The target is a bacterial protein of the YdeI/OmpD-associated family. Its binding site combines helices and loops, with exposed aromatic and methionine side chains among many lysines and arginines.

Target sequence: MTTSAPSSENLKRALQPMPADIGRLLKERHLERAYEMRPAYQRNDYLGWIARAKRADTRQKRIDQMLDELARGDAYMKMEYNGPRE

The starting design is a 91-residue minibinder that meets this site with five strands and their loops: GITLEDLKAEVNKIFKTKDAKVDAEHGRVDLDFEGLVLTVIHNKVKKKIYLLGQLADDEEFFELSPDDPNIIKKVRKALKKIRELVEKAKQ

Predicted structure:
């Protein structure tokens, strides 16, 4: 679970690549471990959601929301998440 | 009480499709439909039903109680609001 993108073999939706800027932000904010501890479907959902934004400000807002939710550890796209907290 | 199969049936009904998929391990129903990405989650521990629809820059989010005696009606209402994202994208 250390890679930037999840495996397509276990996903209900198309595999989403890890954009270089998001990978860099995870490292800079010390959130790589928090991200990698999420289930593969959540990781892929985050990346797909961010990639589907058409406007740059929407994309940035989605990145910021993901980073905030990873830092708190209790949410996933506004939904309550019961996984390990950091 | 409401089940994931009930939720799948409501999604398929509102979107007039057979393509909604259940992920029982994670308590969710997913549908990709004409650019819309729909996720319905039944979190039994927190007693929440979540409905999230995403199309491009637009999204709708609903949080419902599975214990609501009107839960099916409220799920349908939420799904119809989410379906409106698809209708707006066609305009």

All structures and outcomes here are computed, and none has been checked by experiment. Each mutant is built on the incumbent, the best design so far, and compared with it. Mutations are always in the binder.

What does H26→N do in a binder loop? The calculation is indifferent. Histidine and the smaller asparagine both rest against the target's Y41, and the starting design stays the incumbent.

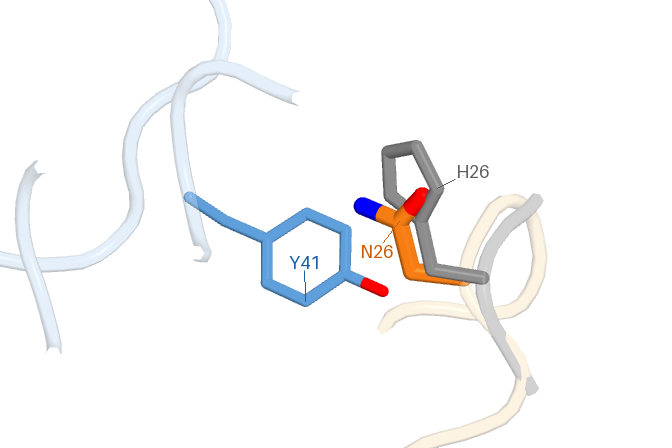
H26→N beside target Y41, with the old side chain in gray, the new one in orange and target residues in blue. Dashes in these pictures mark polar contacts in a single prediction; the text follows the consensus of the predictions, so the two can differ.

Does K21→I, on the first strand, matter? It makes no real difference. Neither the charged lysine nor the hydrophobic isoleucine keeps a steady contact with the target.

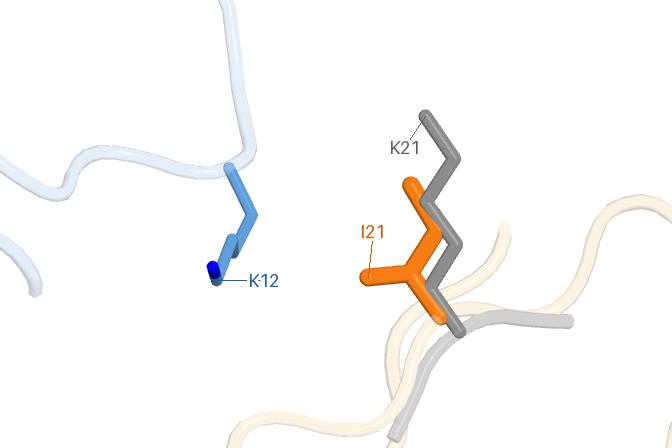
K21→I, shown with target K12.

How do N43→H, Y50→L and D58→W fare together? The calculation disfavors them. On the fourth strand, binder Y50 lies against the target's M79 and E80 and hydrogen-bonds to the E80 backbone, whereas leucine keeps only the M79 contact. Binder position 43 loses its faint touch on target E80 and N82, and position 58 only grazes target R62 either way. The lost tyrosine is a plausible cause, though it is not tested alone.

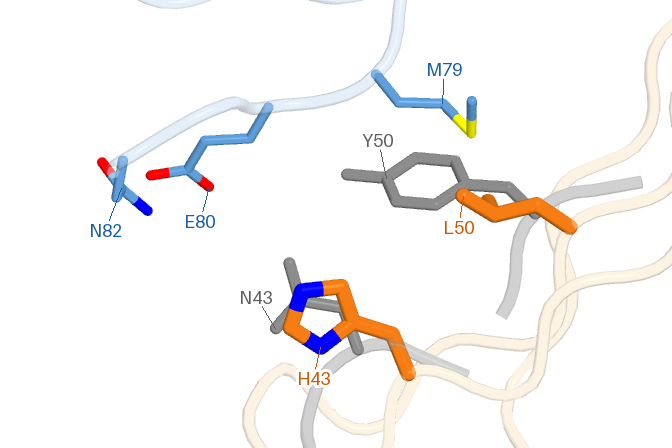
Y50→L and N43→H, with target M79, E80 and N82.

What about a larger loop residue, A56→Y? The result is a tie. Both residues lean on the target's K54 and make a backbone hydrogen bond to its R62, so the ring finds no new partner.

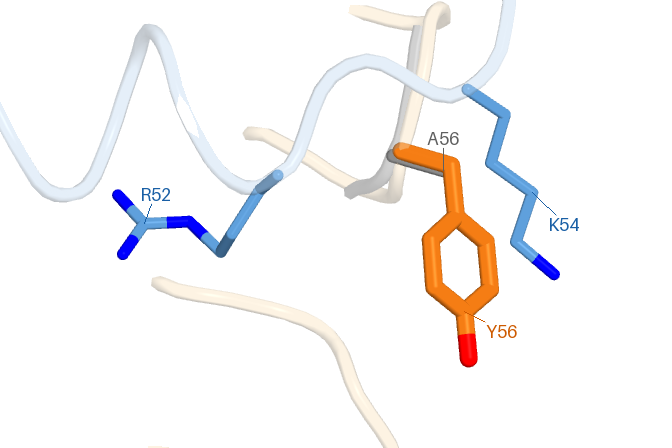
A56→Y, with target R52 and K54.

How does H26→W compare? It comes out level with the incumbent. Tryptophan keeps the contact with target Y41 and also reaches target P39, without any clear benefit.

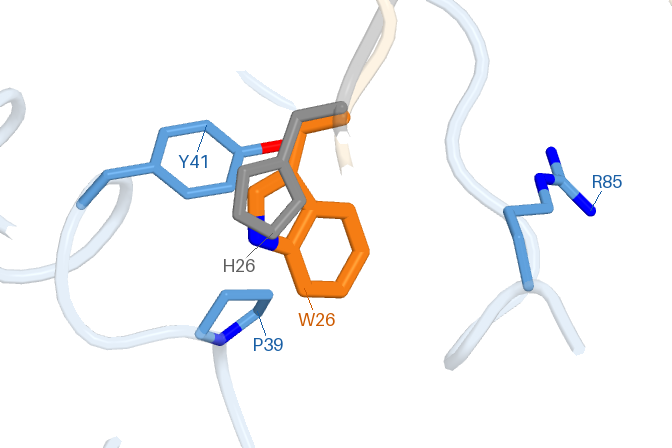
H26→W, with target P39, Y41 and R85.

What happens with Q54→Y on the fourth strand? This mutant is favored by the calculation and becomes the incumbent. Glutamine touches the target's W49 and hydrogen-bonds to its R52, while tyrosine packs against W49, R52 and M77. A broad ring probably suits this patch of aromatic, arginine and methionine surfaces. Hydrogen bonds also appear from the binder's G35 backbone to target R52, and from binder D57 to target T58.

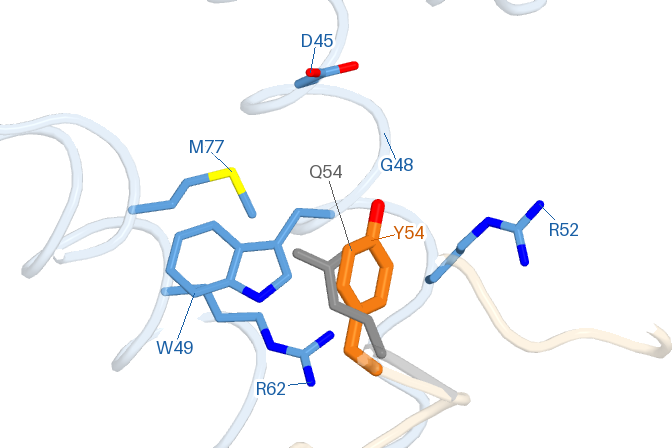
Q54→Y, with target residues including W49, R52 and M77.

With Y54 in place, does G35→K change anything? The calculation has no preference. This loop position bonds to the target's R52 through its backbone, which lysine can do just as glycine does.

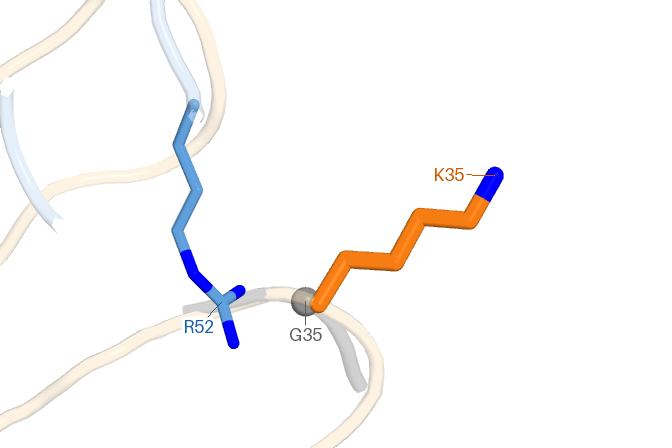
G35→K, with target R52.

And V37→Q, on the third strand? It is also neutral. Valine sits against the target's R52, and the longer, polar glutamine touches target R13 as well, but that is not enough to displace the incumbent.

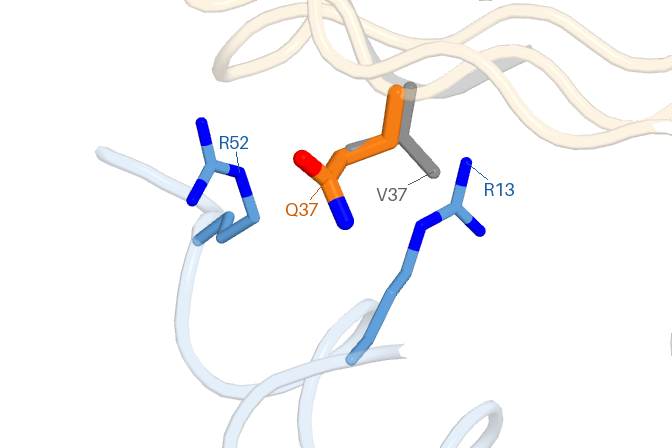
V37→Q, with target R13 and R52.

What comes of combining H26→N, R28→M and K46→A? The calculation favors the trio, and all three carry forward. On the second strand, binder R28 forms a salt bridge with target D45 and a hydrogen bond with target Y76, but sits near the target's similarly charged R13. Methionine gives up both bonds and removes that repulsion while still resting on target Y41. In the binder's loops, N26 stays against Y41, and A46 keeps target E80 but lets go of N82. Charge relief may contribute, but no single mutation can take the credit.

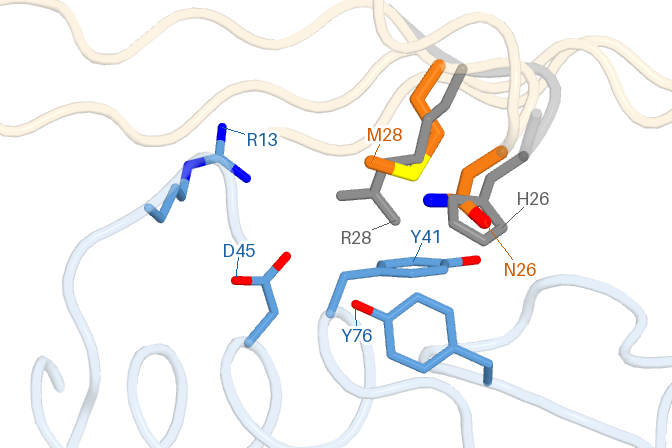
R28→M and H26→N, with target R13, Y41, D45 and Y76.

What does Y54→E do? It is strongly disfavored. Tyrosine lies against the target's W49 and R52, and with glutamate the binder can no longer be placed reliably on the target. An acid might seem a natural partner for arginine, but it apparently cannot replace the ring's packing.

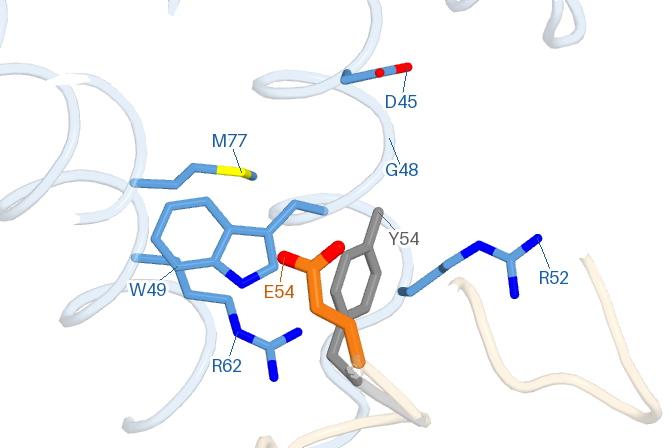
Y54→E laid onto the earlier design's pose, with target residues including W49, R52 and R62.

How does K21→I behave in the current incumbent? Again the calculation sees little difference. Isoleucine just brushes the target's K12, where lysine has no lasting contact, and the mutation is not kept.

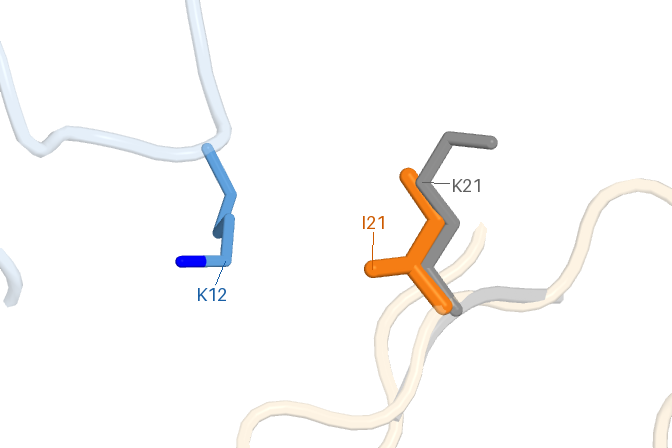
K21→I, with target K12 drawn.

What about D30→E, A46→K and Y54→E at once? The combination is disfavored. Binder E30 keeps the aspartate's salt bridge to target R13 and reaches K12, but comes near the target's acidic D45. Binder K46 only skims target E80 and N82. Binder E54 touches target W49 and pairs with R52 and R62, while the binder's G35 loses its backbone bond. New salt bridges thus do not guarantee a better design. The contacts leave unclear why this mutant suffers less than Y54→E alone.

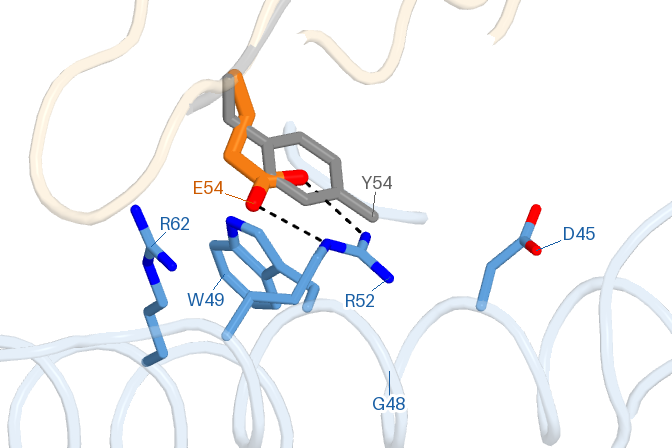
Y54→E, with target D45, G48, W49, R52 and R62.

Does L31→F, on the second strand, have an effect? The ranking hardly moves. Leucine and phenylalanine each make only glancing contact with the target's R13.

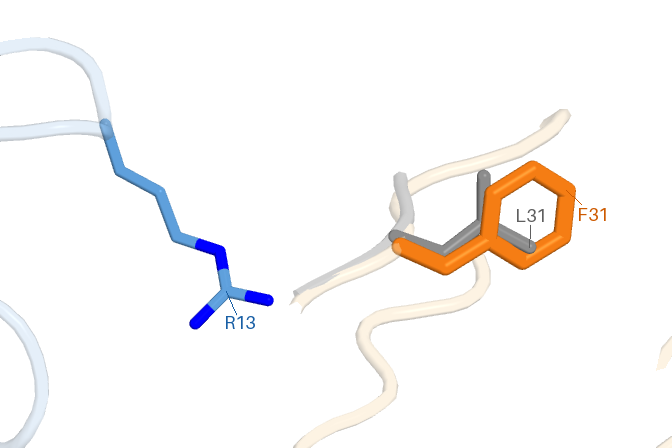
L31→F, with target R13.

How does the set N26→V, Y54→F and D57→W fare? The calculation strongly disfavors it, and no dependable complex emerges. In the incumbent, binder N26 touches target Y41, binder Y54 covers target W49 and R52, and binder D57 grips the target's K54, R55 and T58. With all three changed, this mutant cannot show which loss matters.

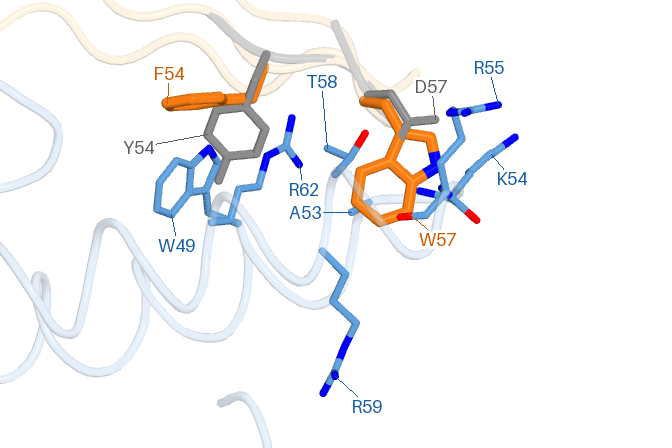
D57→W and Y54→F laid onto the earlier design's pose, with target residues including W49, K54, R55 and T58.

What does D57→W do on its own? It too is heavily disfavored. From its loop, the aspartate hydrogen-bonds to the target's T58 and to the backbone of K54 and R55. Tryptophan merely rests on K54, and the binder's G35 and T39 also lose hydrogen bonds. A small acceptor seems to fit this target loop in a way a bulky ring cannot. This mutation could account for the preceding result, leaving phenylalanine at binder position 54 an open question.

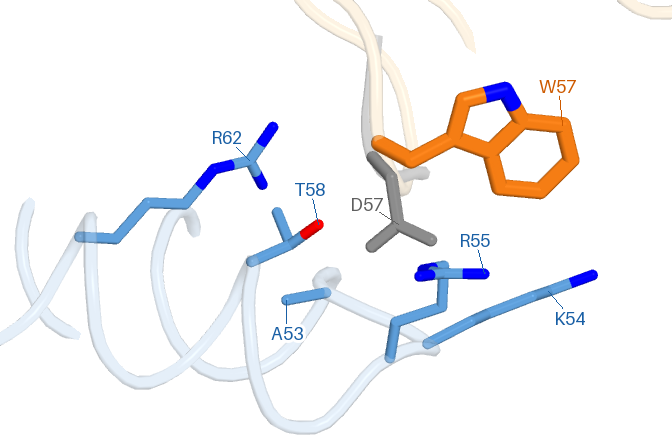
D57→W, with target A53, K54, R55, T58 and R62.

And A46→M, in another loop? The calculation disfavors it. Alanine sits against the target's E80, whereas methionine only grazes E80 and N82. The longer side chain may settle less easily there.

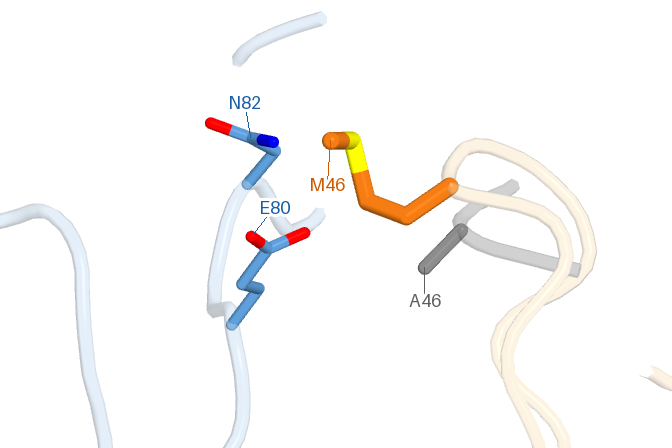
A46→M, with target E80 and N82.

What follows from I41→A on the third strand? It is favored and becomes the incumbent. Isoleucine presses on the target's M79 and alanine scarcely reaches it, so the local contact does not explain the gain. Elsewhere, binder D23 and D30 gain salt bridges to target K12, while binder D30 and L38 release target R13. The smaller side chain may let the sheet settle differently against the target.

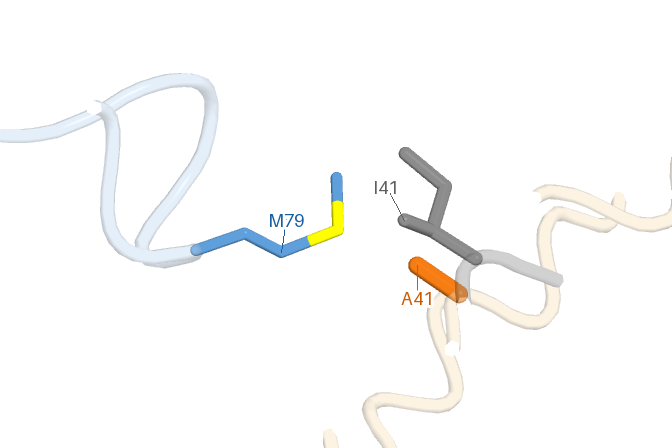
I41→A, with target M79.

The best design overall therefore carries H26→N, R28→M, I41→A, K46→A and Q54→Y. The calculation favors it over the start by a wide margin and predicts its interface with confidence.

Final sequence: GITLEDLKAEVNKIFKTKDAKVDAENGMVDLDFEGLVLTVAHNKVAKKIYLLGYLADDEEFFELSPDDPNIIKKVRKALKKIRELVEKAKQ

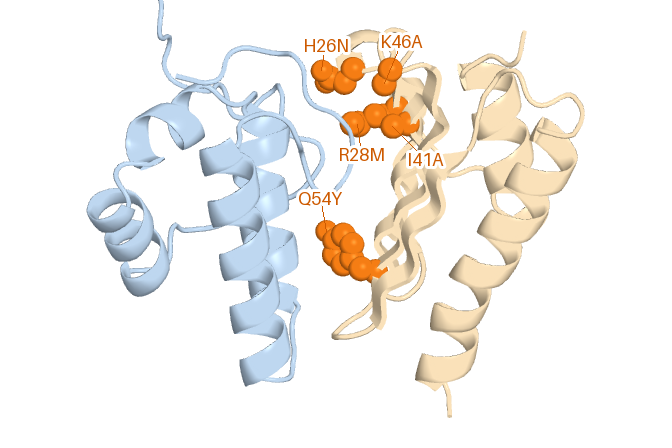
The final complex, with the target in pale blue, the binder in pale orange and side chains that differ from the start as orange spheres.

For this target, the predictions most clearly favor two binder residues. One is a tyrosine at position 54, spread across the target's W49, R52 and M77. The other is an aspartate at 57, hydrogen-bonded to the target's K54, R55 and T58. Around them, the best design meets positive charges with acids: binder D23 and D30 pair with target K12, D32 with target R13, and E59 with target R62. Binder Y50, L52 and F61 cover the target loop from M77 to E80.

The predictions also favor alanine at binder position 41 and, as a set, asparagine at 26, methionine at 28 and alanine at 46. Binder positions 21, 26, 31, 35, 37 and 56 tolerate the single mutations tried. The changes to avoid are glutamate at 54, tryptophan at 57, methionine at 46 and, less certainly, loss of the tyrosine at 50.